Client: The target is a CdiI immunity protein domain-containing protein from Gammaproteobacteria: MKTEQICYLLSAYFHQDWSCEAPDPEGIMKLFAEKEQPETVMLLKKEFEEILNRGEELSEDFIYENDGYYCPSGVGLTVLQWFKKLHETL

The starting antibody Fv has heavy (HC) and light (LC) chains, each numbered sequentially: VH: QITLKESGPTLVKPTQTLTLTCTFSGFLLSTSDVIVSWIRQPPGKALEWLALIRDDGWTKNNPSLKSRLTVTKDTSKNQVVLTMTNMDPVDTATYYCARLFGPMTPLYWGQGTLVTVSS VL: DIQMTQSPSSLSTSVGDRVTITCRASQGIYKRLAWYQQKPGKAPKLLIYEASNLQSGVASRFSGSGSGTDFTFTISSLQPEDVATYFCQQALKGPLTFGQGTKLEIK

Backbone model:
Amino acid sequence: MKTEQICYLLSAYFHQDWSCEAPDPEGIMKLFAEKEQPETVMLLKKEFEEILNRGEELSEDFIYENDGYYCPSGVGLTVLQWFKKLHETL
Amino acid sequence: QITLKESGPTLVKPTQTLTLTCTFSGFLLSTSDVIVSWIRQPPGKALEWLALIRDDGWTKNNPSLKSRLTVTKDTSKNQVVLTMTNMDPVDTATYYCARLFGPMTPLYWGQGTLVTVSS
Amino acid sequence: DIQMTQSPSSLSTSVGDRVTITCRASQGIYKRLAWYQQKPGKAPKLLIYEASNLQSGVASRFSGSGSGTDFTFTISSLQPEDVATYFCQQALKGPLTFGQGTKLEIK
Repeated sequence: MKTEQICYLLSAYFHQDWSCEAPDPEGIMKLFAEKEQPETVMLLKKEFEEILNRGEELSEDFIYENDGYYCPSGVGLTVLQWFKKLHETL
Repeated sequence: QITLKESGPTLVKPTQTLTLTCTFSGFLLSTSDVIVSWIRQPPGKALEWLALIRDDGWTKNNPSLKSRLTVTKDTSKNQVVLTMTNMDPVDTATYYCARLFGPMTPLYWGQGTLVTVSS
Repeated sequence: DIQMTQSPSSLSTSVGDRVTITCRASQGIYKRLAWYQQKPGKAPKLLIYEASNLQSGVASRFSGSGSGTDFTFTISSLQPEDVATYFCQQALKGPLTFGQGTKLEIK
């Protein structure tokens, strides 16, 4: 299962200053879709589909180890629930 | 004006534990969303990233050194502390602390402190 | 870990010359690359971030380009104060990794 585009999204878009670029994660996804090549967006969508279909729980350390600055549990979401919401914006 | 300054011993013996302190001016660790990293440079060699600490206290160490490194912060003193165990002559380097901006880019660096490891 | 390889390792040229230094990443890093200048006994100074963006306060003779694995740093007209070591840094993911540096000297 590939997570290359998910990891890129986390490190490049959900970095320590992400909230200066958009008011919420949905706004970040809009920026990603606007700034990235259509192929990159398509690959990200496929990676989300694969990880969500497997349904294996992920800890928030997956986000932090990939240099991401979002805490889904702070808004009552698991990591997979948060990824589902991000996938739905695509 | 943002400044960072490293302090600690300049000479340690093999097997000893090194403790370095980074002191910040121009911003507060307690109220700032910042990442602080420790980076070293052996004489004449490339920079090597050691560790980081985030504003929420989460830390990440270079896997090649991870069991030897501990990074903590003391917001009351506006300081970050690096501890490195079991020092060896190959660890002789200039040690820097740095504040990162944006994604993973060191921008503000301390002046560095040379730590020599020898008998 | 993502390895960064620079070329050349050293360069000696004349004031006013165009200087080009290259950096290659062991895997694709998009545009997540920075360039630094380091003078003897000093901390590194950030010149270029995100492959091509000039950091505030940095002279316009410095520039960067590239994406993926191949990156180029250029000084359009070398000045005496540009004598230093220059190196790249990948900013895609930890552990952060740096090029070995290019020592630039004036003939």

Consultant: All structures and binding effects discussed here are computed predictions, not experimental measurements.

Client: Up, down, or flat: predicted binding after HC D55E?

Consultant: Down. HC Asp55, in CDR-H2, only grazes target Tyr69. Glutamate keeps the charge and adds a methylene, but the mutant cannot be placed reliably on the target, so contacts don't explain the loss. The starting sequence remains the working design.

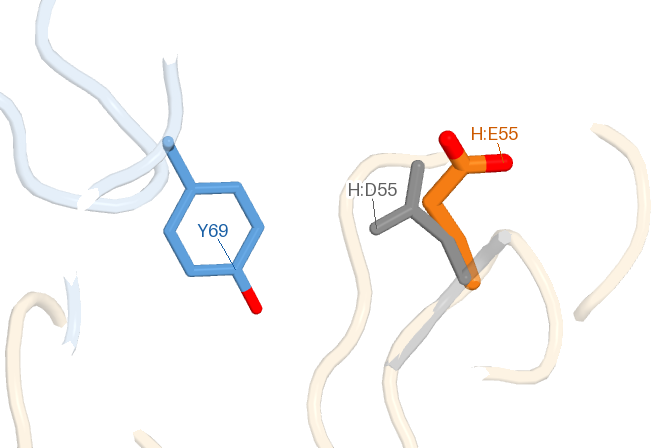
HC D55E overlaid on the earlier design's pose near target Tyr69, with the old side chain gray, the new one orange and target residues blue. Here and below, any dashes link polar atoms that lie close in one sampled model; the discussion ignores those that don't recur across predictions.

Client: True or false: LC G94I strengthens binding to the target.

Consultant: False; predicted binding gets weaker. LC Gly94, in CDR-L3, lies at the edge of contact with target Asp67. A purely hydrophobic side chain may be a poor neighbour for that carboxylate, though the mutant's binding position is uncertain. Glycine stays.

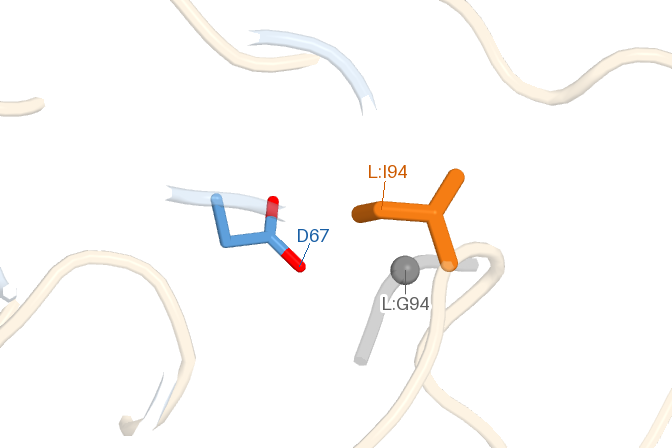
LC G94I overlaid on the earlier pose, beside target Asp67.

Client: Could you help me understand how HC L100Y with LC Y30I affects recognition?

Consultant: Recognition is predicted to suffer. HC Leu100, in CDR-H3, hydrogen-bonds through its backbone to target Gln16. LC Tyr30, in CDR-L1, hydrogen-bonds to target Gln5 and rests against Tyr8. Isoleucine has neither the hydroxyl nor the ring, but with two replacements and no dependable model of the complex, I can't assign blame. Neither is kept.

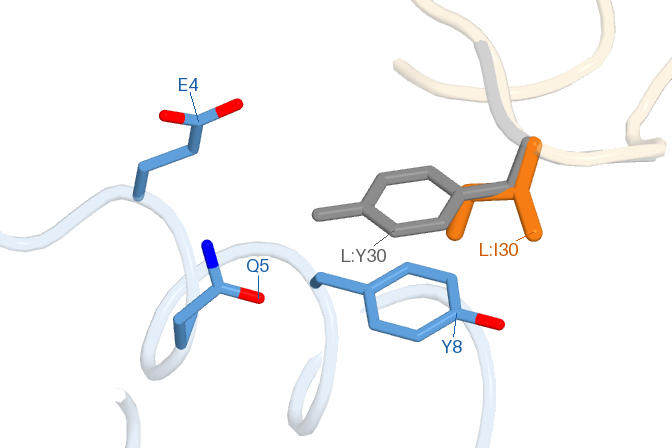
LC Y30I overlaid on the earlier pose, with target Glu4, Gln5 and Tyr8.

Client: Suppose LC G94T were present. Would this antibody become a poorer binder?

Consultant: No, a far better one, by prediction. Where glycine hardly reaches target Asp67, LC Thr94 packs against it and hydrogen-bonds to it through both backbone and side chain. Isoleucine is similarly branched, so the hydroxyl probably makes the difference. Meanwhile, HC Lys60 moves its salt bridge from target Asp67 to Glu65, and HC Asp55 settles against target Tyr69. This becomes the working design.

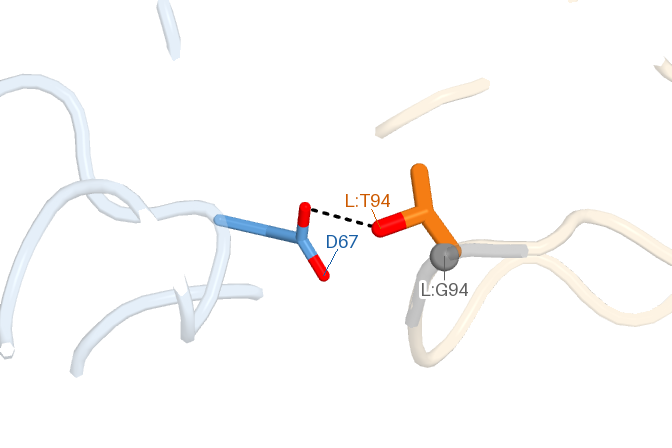
LC G94T beside target Asp67.

Client: Up, down, or flat after LC R32L?

Consultant: Predicted binding goes up, by a lot. In CDR-L1, both the old arginine and the new leucine lie against target Tyr8 and Ala12. That helical patch offers a ring and a methyl group, which leucine plausibly covers without the cost of burying a charge. HC Asp55 loses its packing with target Tyr69, yet LC Leu32 joins Thr94 in the working design.

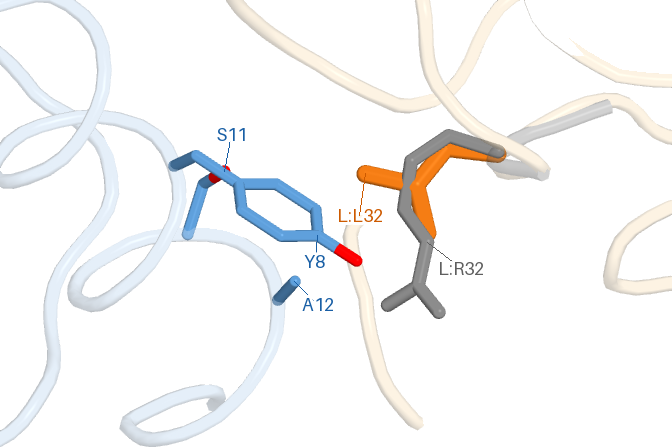
LC R32L with target Tyr8, Ser11 and Ala12.

Client: True or false: HC R54K together with HC L100Q strengthens binding.

Consultant: False; modelled binding weakens. HC Arg54, in CDR-H2, contacts target Tyr64 and Tyr69 and hydrogen-bonds to the Gly68 backbone. Lysine retains only the Tyr69 contact, perhaps because it lacks arginine's flat, hydrogen-bonding guanidinium group. HC Gln100 makes a backbone hydrogen bond to target Gln16, which leucine only brushes in the working design. The two effects can't be separated, and both replacements are dropped.

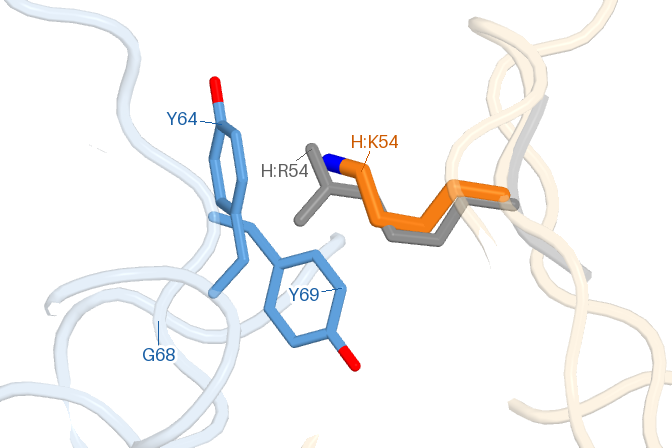
HC R54K with target Tyr64, Gly68 and Tyr69.

Client: I wonder what HC W58H plus HC G102N does to recognition.

Consultant: It suffers badly in the prediction. HC Trp58, in CDR-H2, spans target Tyr64 and Glu65, whereas histidine reaches only Tyr64. HC Gly102, in CDR-H3, makes backbone hydrogen bonds to target Gln16 and Asp17; asparagine instead bonds through its side chain to His15 and Asp17 and leans on His15.

Also lost are HC Pro103's packing with target His15, HC Lys60's salt bridge with target Glu65 and LC Thr94's backbone bond to target Asp67, although Lys60 pairs with Asp67 again. This mutant alone can't apportion the damage, and it is set aside.

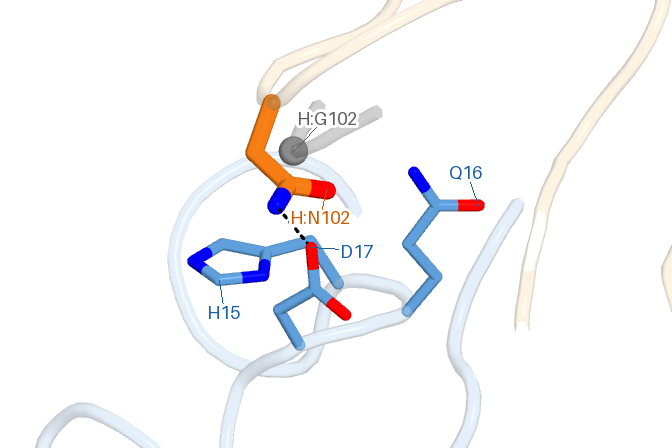
HC G102N with target His15, Gln16 and Asp17.

Client: Suppose HC W58Y were present alone. Would the binder be poorer?

Consultant: Yes, it is predicted to be poorer. Tyrosine still packs against target Tyr64, but exchanges packing with Glu65 for a hydrogen bond. HC Lys60 now rests against target Glu65 and shifts its salt bridge to Asp67. Tryptophan's broader ring seems worth more on this helix than the added polar contact, so it stays.

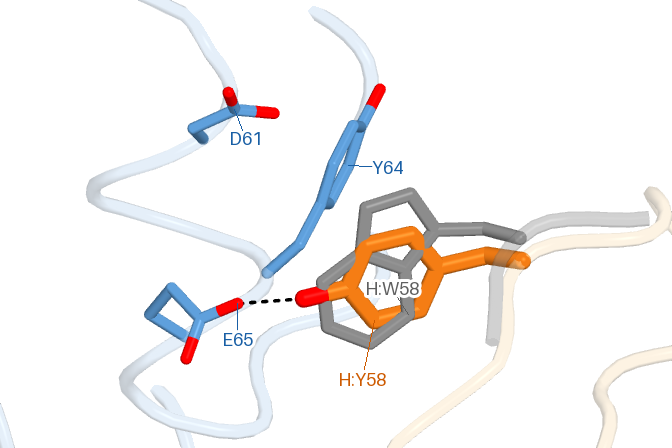
HC W58Y with target Asp61, Tyr64 and Glu65.

Client: Binding after HC G102E: up, down, or flat?

Consultant: Sharply down, as modelled. Glycine's backbone bonds to target Gln16 and Asp17 disappear, and the new carboxylate sits near target Glu21, where repulsion is likely. LC Thr94 also stops packing against target Asp67. The working design keeps HC Gly102.

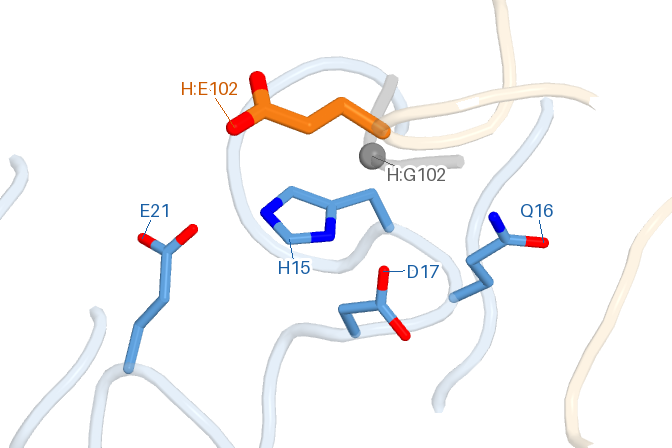
HC G102E with target His15, Gln16, Asp17 and Glu21.

Client: True or false: HC F101N with LC K93Y strengthens binding.

Consultant: False; predicted binding gets much weaker. HC Phe101, in CDR-H3, only skims target Gln16 and Asp17, and LC Lys93, in CDR-L3, scarcely meets target Asp67. The mutant has no trustworthy bound arrangement, and those marginal contacts don't explain so large a drop. Neither replacement is carried forward.

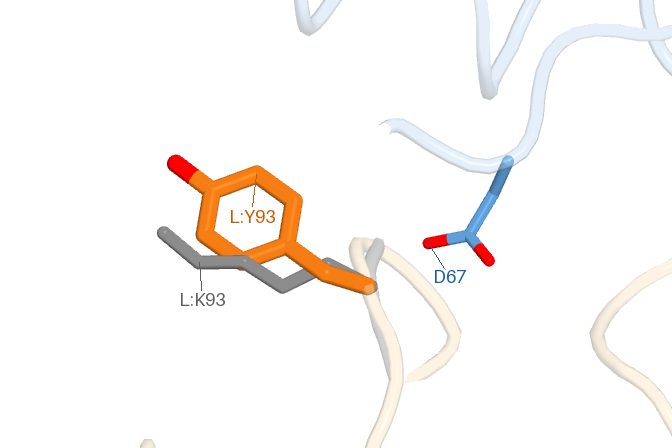
LC K93Y overlaid on the earlier pose, near target Asp67.

Client: Help me understand the effect of HC P103N on recognition.

Consultant: Recognition is expected to suffer greatly. HC Pro103, in CDR-H3, fits against target Ala12 and His15, while asparagine keeps only His15. Proline's nonpolar ring probably suits the alanine and may also hold the binder's loop in shape. Proline remains.

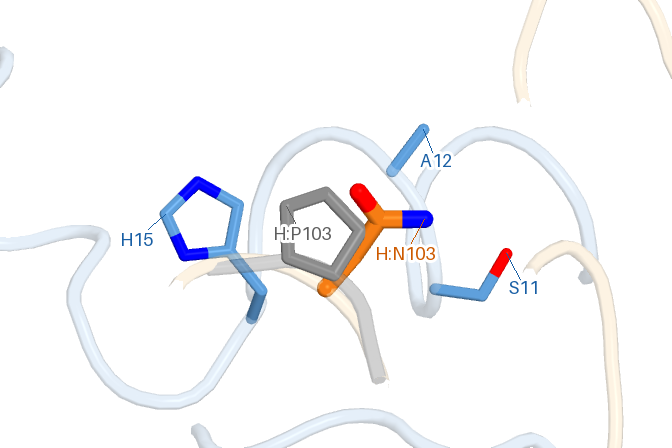
HC P103N with target Ser11, Ala12 and His15.

Client: Suppose HC W58Y and LC Y30H were both present. Would binding be poorer?

Consultant: Yes, the prediction is poorer. HC Tyr58 contacts target Tyr64 without tryptophan's packing against Glu65. LC His30 stays against target Tyr8 but loses the hydrogen bond to Gln5. HC Lys60's salt bridge switches from target Glu65 to Asp67, and LC Thr94 loses its packing there. HC W58Y is unfavorable by itself, so histidine's share is unclear. Both are left out.

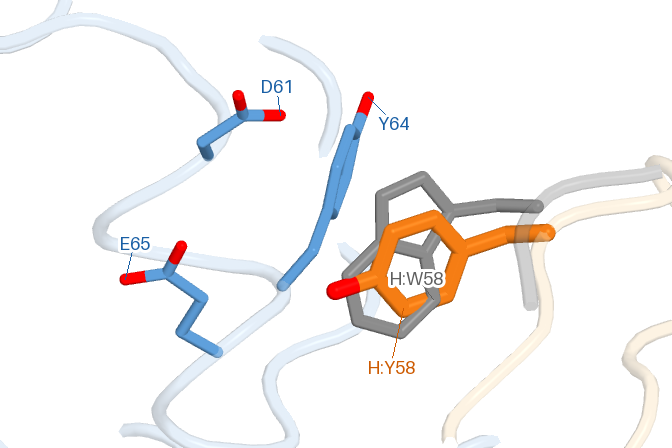
HC W58Y beside target Asp61, Tyr64 and Glu65.

Client: Up, down, or flat: binding after HC D33N with HC F101S?

Consultant: Up, in the prediction. HC Asp33, in CDR-H1, has no consistent partner, whereas asparagine hydrogen-bonds to target Tyr69 and packs against it. HC Ser101, like phenylalanine, hardly engages target Gln16 and Asp17. HC Arg54 moves its hydrogen bond from the backbone of target Gly68 to that of Tyr69, and HC Lys60 adds a salt bridge to target Asp67.

A neutral amide may suit this acidic target better than a carboxylate, but neither replacement appears alone, so the credit belongs to the pair. Both enter the working design.

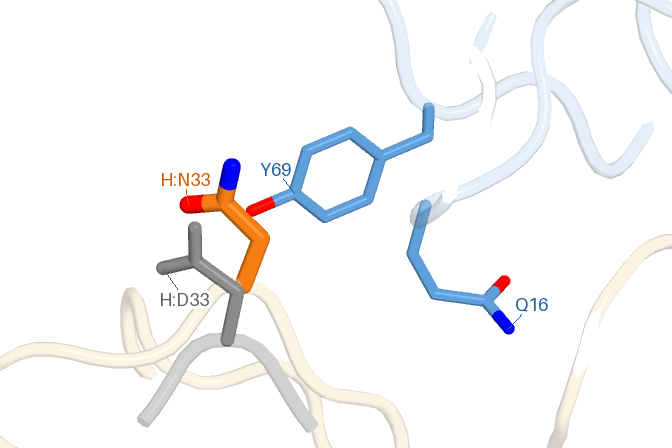
HC D33N with target Gln16 and Tyr69.

Client: True or false: HC G102N alone strengthens this design's binding.

Consultant: False; computed binding gets far weaker. Asparagine packs against target His15 and Gln16 and hydrogen-bonds to Asp17, but glycine's backbone bonds are gone. HC Asn33 also leaves target Tyr69 for the Gln16 backbone, among other shifts. Since glutamate loses the same backbone bonds, I infer that a side chain here disturbs the loop's close approach. Glycine stays.

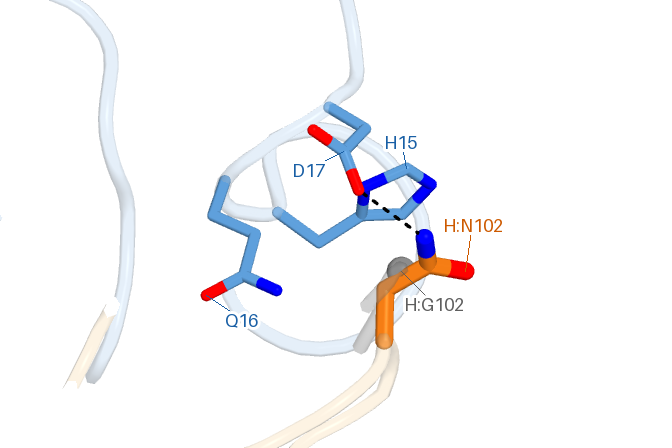
HC G102N beside target His15, Gln16 and Asp17.

Client: I wonder how LC Y30L affects recognition.

Consultant: Predicted recognition suffers severely. LC Tyr30 hydrogen-bonds to target Glu4 and Gln5 in the working design and lies against Tyr8; leucine preserves only the packing. Farther away, HC Asn33 and Arg54 lose their hydrogen bonds to target Tyr69, and HC Lys60 loses its bridge to target Asp67. The site appears to favor a hydroxyl held out on a ring, which isoleucine and histidine also lack. Tyrosine is retained.

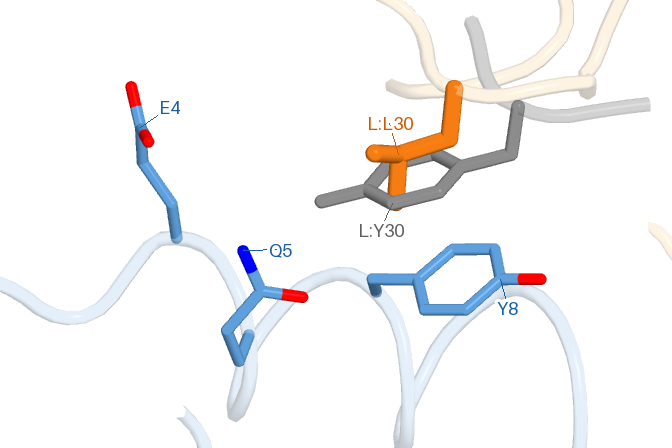
LC Y30L with target Glu4, Gln5 and Tyr8.

Client: Which design is best overall?

Consultant: The one carrying HC D33N, HC F101S, LC R32L and LC G94T. It is predicted to bind far better than the start, with a confidently modelled interface: VH: QITLKESGPTLVKPTQTLTLTCTFSGFLLSTSNVIVSWIRQPPGKALEWLALIRDDGWTKNNPSLKSRLTVTKDTSKNQVVLTMTNMDPVDTATYYCARLSGPMTPLYWGQGTLVTVSS VL: DIQMTQSPSSLSTSVGDRVTITCRASQGIYKLLAWYQQKPGKAPKLLIYEASNLQSGVASRFSGSGSGTDFTFTISSLQPEDVATYFCQQALKTPLTFGQGTKLEIK

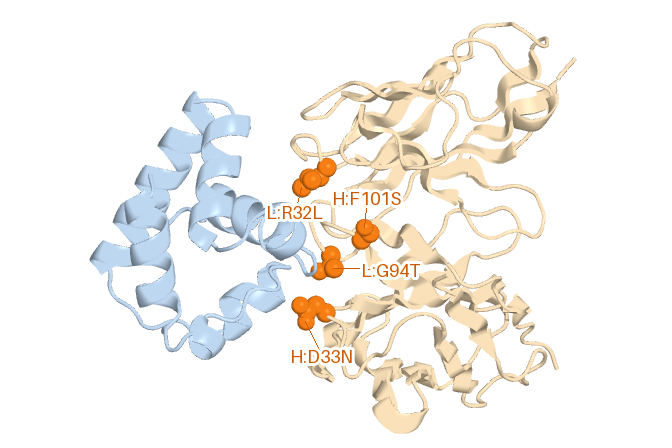
The final complex, with the target pale blue, the binder pale orange and side chains that differ from the start as orange spheres.

Client: What does this target want from a binder?

Consultant: Along the target helix bearing Glu4, Gln5, Tyr8 and Ala12, the predictions favor LC Tyr30 for hydrogen bonding and packing, with nonpolar LC Leu32 and HC Pro103 alongside. At the target's Gln16 and Asp17 loop, they favor backbone hydrogen bonds, especially from HC Gly102.

Around target Tyr64 and Tyr69, they favor the broad, flat groups of HC Trp58 and probably HC Arg54, plus neutral HC Asn33, whose support comes only together with HC Ser101. Target Asp67 suits the small hydroxyl-bearing LC Thr94, while positively charged HC Lys60 pairs with both target Glu65 and Asp67.

They argue against adding a side chain at HC position 102, shrinking HC Trp58, exchanging HC Pro103 for a polar amide, giving up LC Tyr30, or putting a purely hydrophobic group at LC position 94.